Biochemist: This site on a bacterial GIY-YIG domain-containing protein mixes lysines and arginines with exposed aromatic rings. How does a minibinder satisfy both charged and greasy groups?

The target is: MDQTYHVYILASRRNGTLYTGVTGDLAARCSQHRNGQGSQFTERYGVHRLVHAETFADVSEAIAREKAIKKWHRAWKLELIERDNPQWLDLYDRLNV

The starting binder is: MVKVKELEINGKRFEIYLYEKGEVYLGPDPPSSDEEIEELAKAAAEFVKKYKPPEVKEVKILPDISGEPGYEELFDKLVELIEKLLEEQ

Co-folded model of the target and the binder:
Amino acid sequence: MDQTYHVYILASRRNGTLYTGVTGDLAARCSQHRNGQGSQFTERYGVHRLVHAETFADVSEAIAREKAIKKWHRAWKLELIERDNPQWLDLYDRLNV
Amino acid sequence: MVKVKELEINGKRFEIYLYEKGEVYLGPDPPSSDEEIEELAKAAAEFVKKYKPPEVKEVKILPDISGEPGYEELFDKLVELIEKLLEEQ
């Protein structure tokens, strides 16, 4: 079984409210957030746009990465997003293409 | 443009980001006690009063913390107290 894990960042908009998570099924988890079934936080603050994702083979590495990003300065989270996604495009549209 | 204040309370790091359109982000550590909430709220209200652009009628206080279970209630207390302090002279 070649299970992968994803650390991801959702945003409400460019420079908006951010949510960092980790999952074994990125498309399903993002769909849950969009449908108000992901978390109270993302539903409450309208945080649905997938703006960043990182893929890991090891769940422990993914969890450690997620915890690290959650503790970063906001400016570092913004820089991480903009490095590969300077226009803050919704990457959800690219899942299962 | 953004104004930033950093502070440490009980070994936890807090950042207050004030954006020119009136969004205020608080994080990355969640407060975990009434004392931390009170100290952070006073600092945030003072910072907003000092640096909020005059054309901004209202601020919107938002978390820069990812939702750990249970922290929503503490964040609500924080927001409520900040809003009360901003209404005071």

Structural biologist: We can compare each variant with the parent sequence, the best design so far. All the structures and binding outcomes here are computed, not measured.

Biochemist: The first round is Glu72→Leu, in the binder's second helix, where glutamate only grazes the target's Gln40, Phe41 and Arg44. What happens?

Structural biologist: A large predicted gain, so Leu72 joins the parent sequence. It rests against target Gln40 and Phe41, and binder Ile65 also reaches that ring. Covering the aromatic surface probably outweighs a lost salt bridge between binder Asp29 and target Lys71.

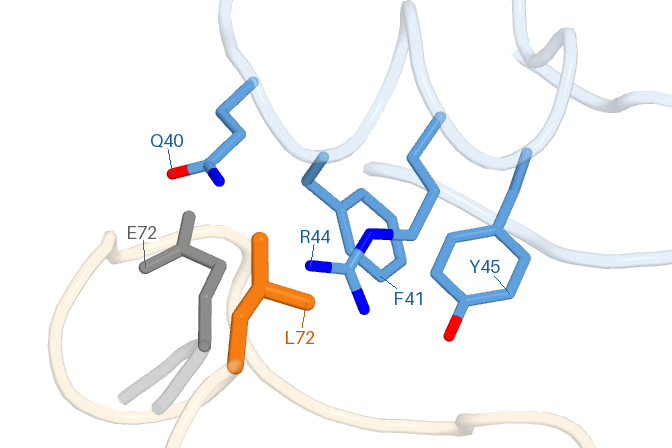
Glu72→Leu near target Gln40, Phe41 and Arg44, with the old side chain gray, the new one orange and the target blue. Here and below, any dashes link polar atoms that lie close in one sampled model; the discussion ignores those that don't recur across predictions.

Biochemist: And Tyr25→His? This strand tyrosine lies against target Gly16, Thr17 and Arg74, hydrogen-bonding to Thr17's backbone.

Structural biologist: The predicted loss is large. Histidine keeps the other two contacts but gives up Thr17, perhaps because it lacks tyrosine's reach.

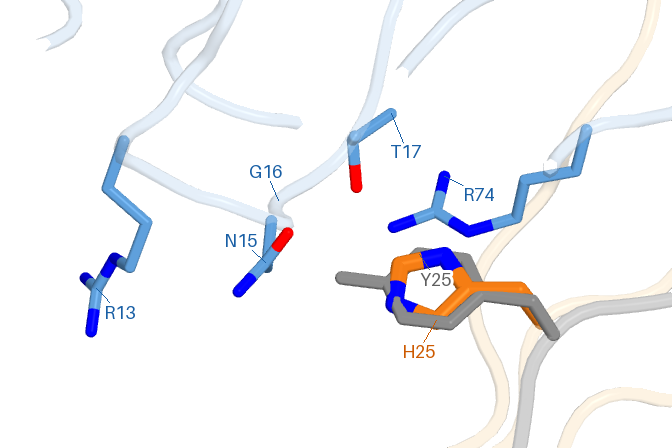
Tyr25→His beside target Gly16, Thr17 and Arg74.

Biochemist: What about Arg13→Pro + Asp64→Glu + Gly67→Asn? On the target, the arginine hydrogen-bonds to His73 and Lys71's backbone, the aspartate touches Arg74 and pairs with Lys77, and the glycine skims Tyr19 and Phe41.

Structural biologist: A large predicted loss. Glu64 pairs with target Arg74 and Lys77, and Asn67 meets target Lys70, but Pro13 holds nothing steadily. Proline may disrupt its strand, though the three effects cannot be separated.

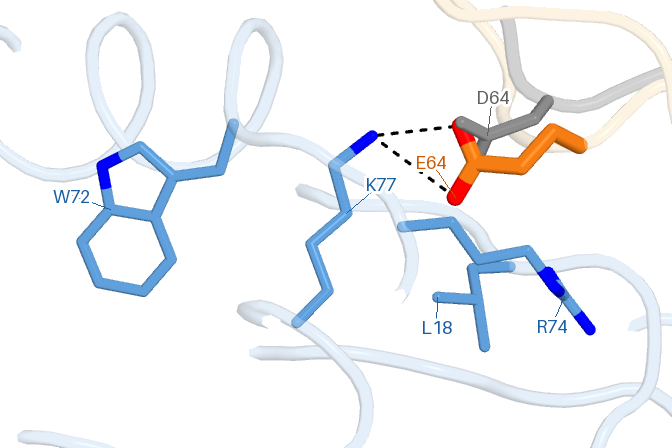
Asp64→Glu among target Leu18, Arg74 and Lys77.

Biochemist: How does Leu62→Phe fare, where a strand leucine leans on target Tyr45?

Structural biologist: It brings a large predicted loss. Phenylalanine still meets Tyr45, but binder Tyr25 loses its bond to target Thr17, and binder Ile65 leaves target Phe41. The larger ring may nudge the binder out of position.

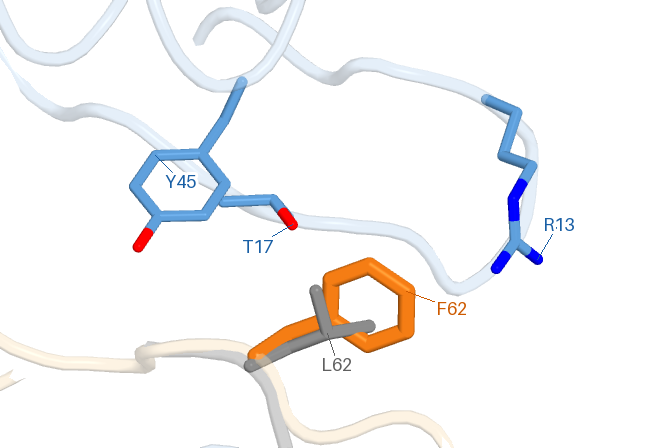
Leu62→Phe beside target Tyr45.

Biochemist: And Glu15→Trp? That strand glutamate hydrogen-bonds to the target's His73 and the backbone of its Arg74.

Structural biologist: That is a predicted loss. Tryptophan lies against target Trp72 and His73, while binder Arg13 lets go of His73. Ring contact seems a poor substitute for the original hydrogen bonds.

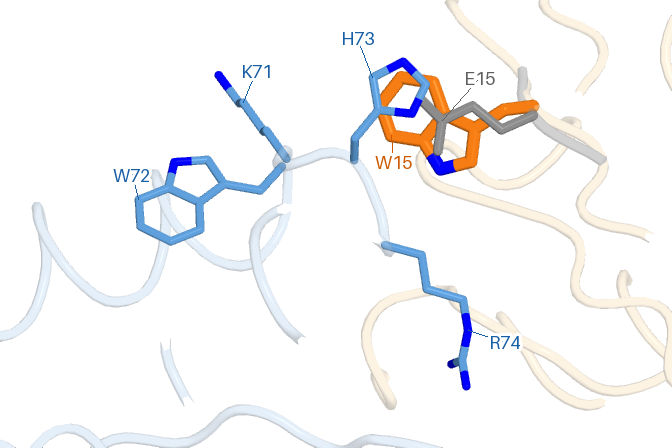
Glu15→Trp near target Trp72, His73 and Arg74.

Biochemist: Take Arg13→Lys + Gly67→Asn + Leu72→Glu. On the target, the arginine holds Lys71 and His73, the glycine brushes Tyr19 and Phe41, and the leucine covers Gln40 and Phe41.

Structural biologist: Together they give a large predicted loss. Asn67 hydrogen-bonds to target Thr20 and Lys70, and Glu72 to target Phe41's backbone, but Lys13 finds no stable partner. Undoing the helpful leucine probably contributes.

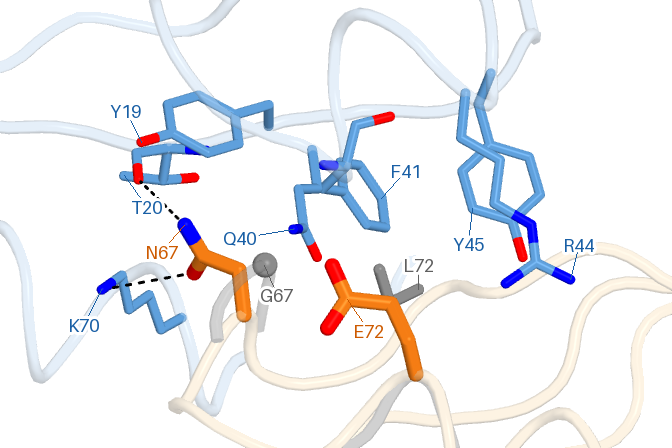
Gly67→Asn + Leu72→Glu near target Tyr19, Thr20, Phe41 and Lys70.

Biochemist: What of Glu23→Tyr + Gly67→Pro + Leu74→Asn? The strand glutamate pairs with target Arg13, the loop glycine skims target Tyr19 and Phe41, and the helix leucine has no lasting target contact.

Structural biologist: A predicted gain, and all three enter the parent sequence. Tyr23 lies against target Arg13 and hydrogen-bonds to it. Pro67 meets target Phe41 and bonds through its backbone to target Lys70, while Asn74 stays off the interface. Proline may steady the loop, but no single mutation can take the credit.

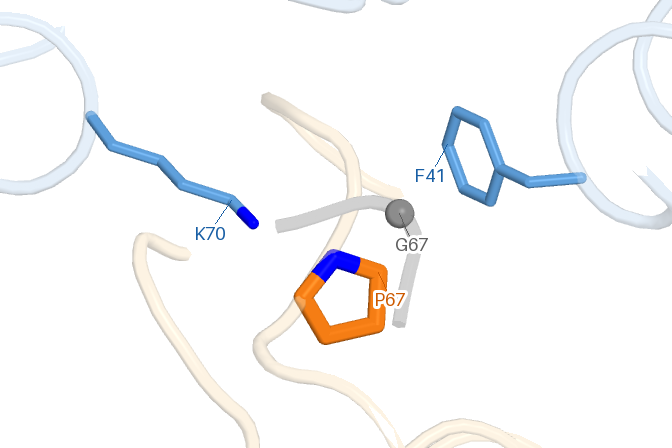
Gly67→Pro near target Phe41 and Lys70, with the old binder laid onto the new pose.

Biochemist: And Glu15→Arg + Tyr17→Ala + Leu62→Met? On the target, the glutamate holds His73 and Arg74, the tyrosine Arg74 and Ala75, and the leucine Tyr45.

Structural biologist: The result is a large predicted loss. The binder cannot be placed reliably, so its contacts are unknown. Adding positive charge beside a basic patch while removing a ring could plausibly hurt.

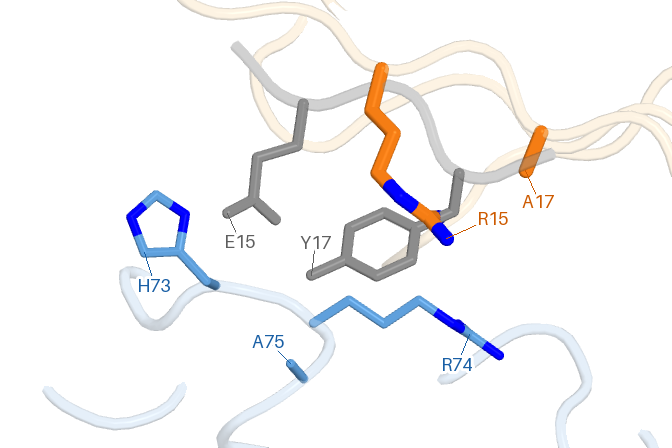
Glu15→Arg + Tyr17→Ala near target His73, Arg74 and Ala75.

Biochemist: How about Tyr23→Asp + Pro67→Trp + Asp76→Gln? The tyrosine contacts target Arg13, the proline meets target Phe41 and Lys70, and the helix aspartate pairs with target Arg44.

Structural biologist: Another large predicted loss. Asp23 forms a salt bridge with target Arg13, but Trp67 finds no steady contact and Gln76 scarcely reaches Arg44. The binder also loses backbone bonds to target Thr17 and Leu18, suggesting that the combination unseats its loop.

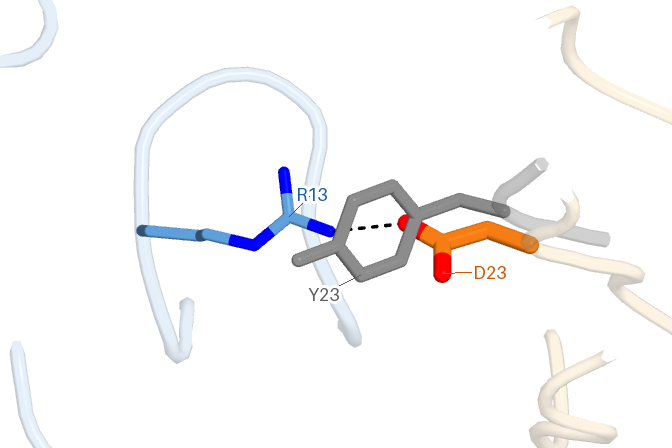
Tyr23→Asp beside target Arg13.

Biochemist: What does Ile65→Tyr do? This loop isoleucine nestles among target Leu18, Thr20, Lys70 and Lys77.

Structural biologist: It causes a large predicted loss. Tyrosine only brushes target Leu18 and Phe41, binder Pro63 and Asp64 lose backbone bonds, and Asp64's salt bridge to target Lys77 goes. The ring is probably too big for that niche.

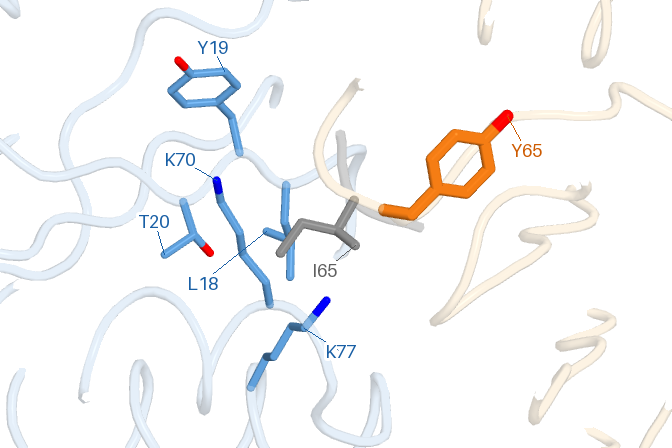
Ile65→Tyr among target Leu18, Thr20, Lys70 and Lys77.

Biochemist: And Glu68→Gln, where the loop glutamate forms a salt bridge with target Lys71?

Structural biologist: Here too the predicted loss is large. Glutamine makes no lasting contact, and backbone bonds to target Thr17 and Leu18 disappear. Since the side chains are similar in size, the charge probably helps anchor the loop.

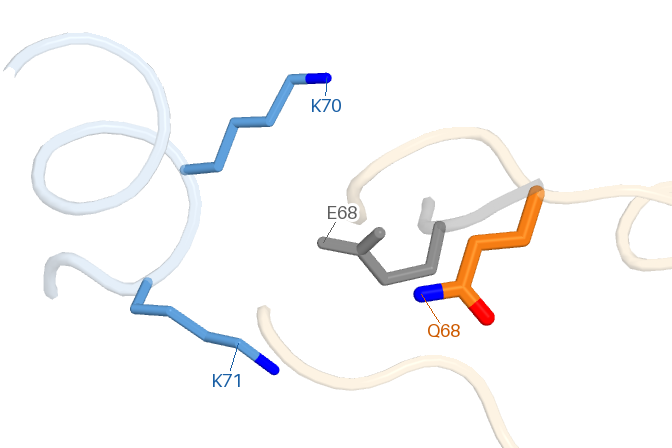
Glu68→Gln beside target Lys70 and Lys71.

Biochemist: What about Glu6→Gln, in the first strand, where glutamate hydrogen-bonds to target His73?

Structural biologist: Predicted binding is essentially unchanged, and the parent sequence keeps glutamate. Glutamine makes the same bond, so charge seems dispensable here.

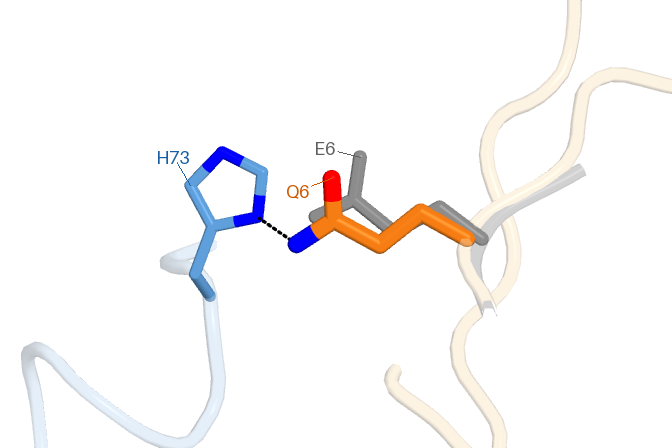
Glu6→Gln beside target His73.

Biochemist: And Phe75→Tyr? That helix ring only just reaches target Tyr45.

Structural biologist: The prediction stays about level, so phenylalanine remains. Tyrosine's contact is equally faint, and its hydroxyl apparently adds nothing.

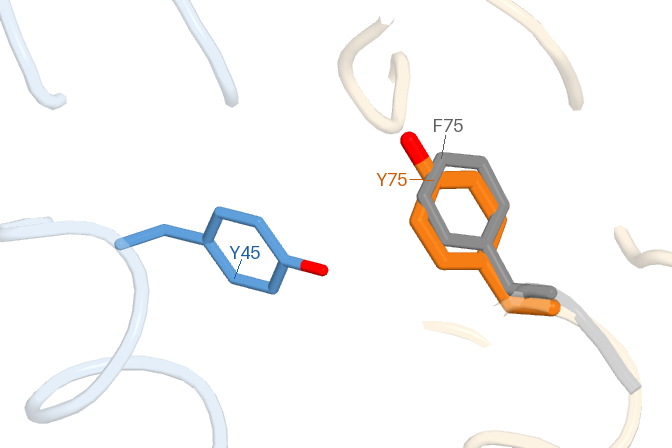
Phe75→Tyr beside target Tyr45.

Biochemist: How does Ile65→Pro fare in isoleucine's niche between target Leu18, Thr20, Lys70 and Lys77?

Structural biologist: It shows a large predicted loss. Proline meets target Phe41 instead, and backbone bonds to target Thr17 and Leu18 vanish. Its ring likely reshapes the loop and leaves the niche unfilled.

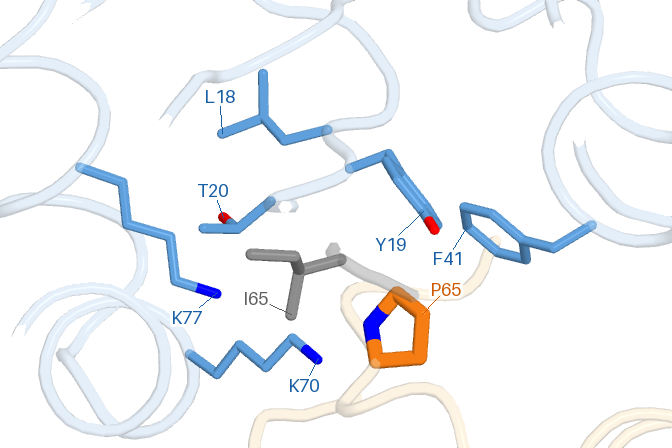
Ile65→Pro near target Leu18, Thr20, Phe41 and Lys77.

Biochemist: Consider Pro63→Ile. This strand proline rests on target Phe41 and Tyr45, and its backbone bonds to target Thr17.

Structural biologist: A large predicted loss, with no trustworthy placement from which to read contacts. Proline may set the backbone's path into the loop.

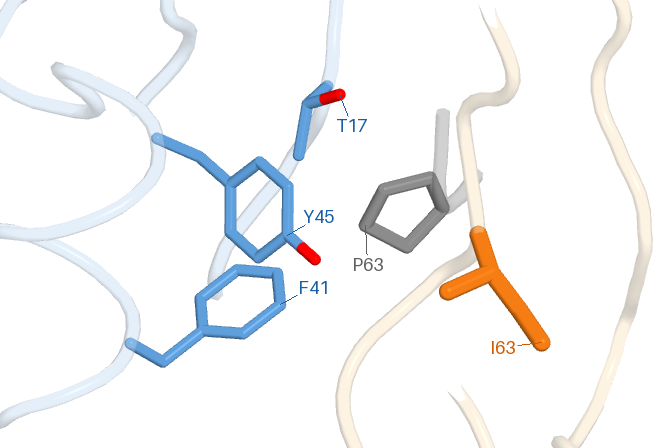
Pro63→Ile near target Thr17, Phe41 and Tyr45, with the variant laid onto the parent's pose.

Biochemist: And Tyr19→Phe + Glu68→Lys + Phe75→Ile? On the target, the tyrosine hydrogen-bonds to Arg74, the glutamate pairs with Lys71, and the phenylalanine grazes Tyr45.

Structural biologist: They produce a large predicted loss, and the binding geometry is uncertain. Lys68 may repel target Lys71, and Phe19 lacks a hydrogen-bonding hydroxyl, but each mutation's share is unknown.

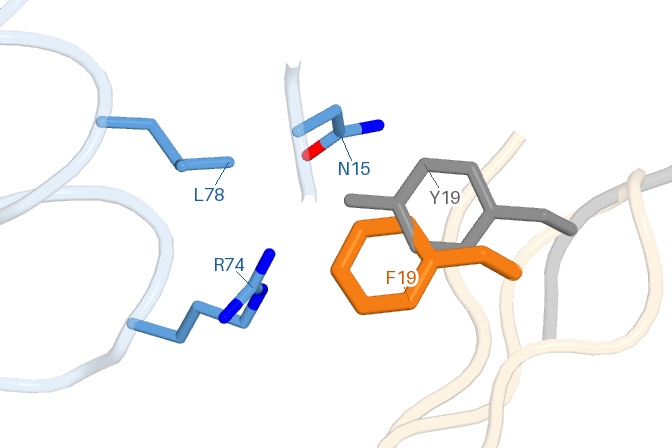
Tyr19→Phe near target Asn15, Arg74 and Leu78.

Biochemist: What happens with Glu15→Thr, given glutamate's bonds to target His73 and Arg74?

Structural biologist: A loss is predicted. Threonine has no stable partner, and binder Tyr17 and Glu68 lose their bonds to target Ala75 and Lys71, respectively. It is probably too short, and like tryptophan it fails to replace glutamate's hydrogen bonds.

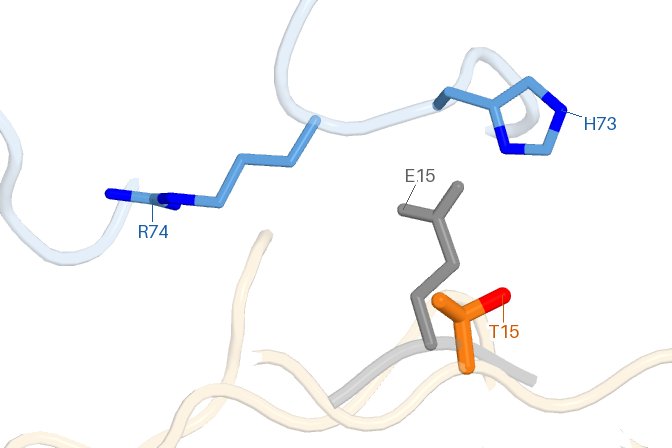
Glu15→Thr beside target His73 and Arg74.

Biochemist: And Ile65→Leu, at the residue tucked against target Leu18, Thr20, Lys70 and Lys77?

Structural biologist: Even this gives a large predicted loss. Leucine merely skims target Leu18 and Phe41, and binder Pro63, Asp64 and Ser66 lose backbone bonds. Alongside tyrosine and proline, it suggests that the niche needs isoleucine's shape, branched close to the backbone.

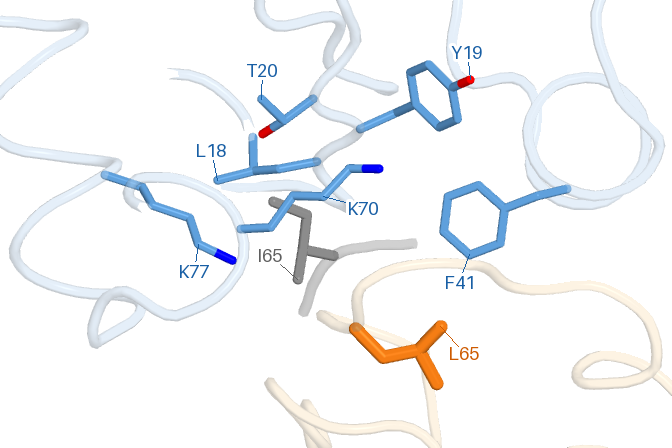
Ile65→Leu near target Leu18, Thr20, Phe41 and Lys70.

Biochemist: What about Ser66→Phe? The loop serine touches target Tyr19 and Phe41 and pairs backbone to backbone with target Leu18.

Structural biologist: The predicted loss is large. Phenylalanine keeps only Phe41, while binder Ile65 leaves target Lys70 and binder Glu68 loses its salt bridge. The added bulk probably crowds the loop.

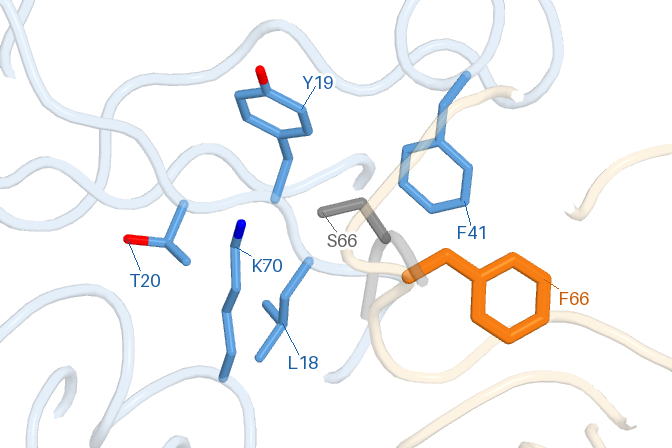
Ser66→Phe near target Leu18, Tyr19 and Phe41.

Biochemist: Which design comes out best?

Structural biologist: The one carrying Glu23→Tyr + Gly67→Pro + Glu72→Leu + Leu74→Asn, a large predicted gain over the start, with a confidently modelled interface.

Its sequence is: MVKVKELEINGKRFEIYLYEKGYVYLGPDPPSSDEEIEELAKAAAEFVKKYKPPEVKEVKILPDISPEPGYLENFDKLVELIEKLLEEQ

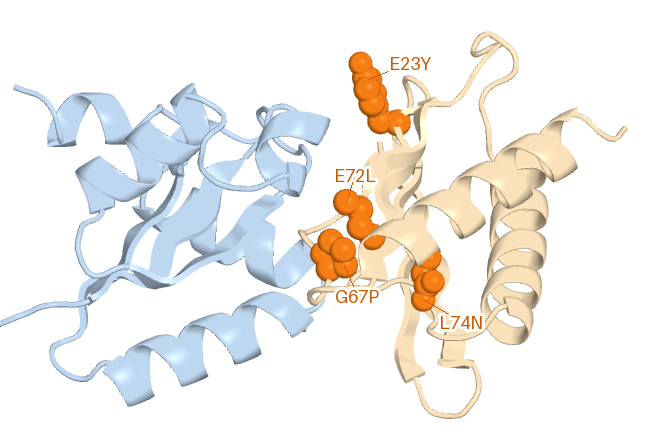
The final complex, with the target pale blue, the binder pale orange and the side chains that differ from the start as orange spheres.

Biochemist: So what does this target want from a binder?

Structural biologist: The predictions favor a binder segment whose backbone hydrogen-bonds to target Thr17 and Leu18, with proline at 63, isoleucine specifically at 65 and a small residue such as serine at 66. They also favor nonpolar cover for the target's Phe41 and Tyr45, supplied by binder Leu72 and Leu62. Binder Tyr23 and Pro67 are supported only as part of a combination.

Around that core, the preferred binder sets acids against the target's basic residues: Glu68 against Lys71 and, though never changed alone, Asp64 against Arg74 and Lys77. It keeps Tyr25 over target Gly16 and Arg74, and a long hydrogen-bond acceptor, Glu15, at target His73. Binder positions 6 and 75 tolerate conservative mutations. The predictions argue against aromatic bulk at 15, 62, 65 or 66, removing the charge at 68, and returning glutamate to 72.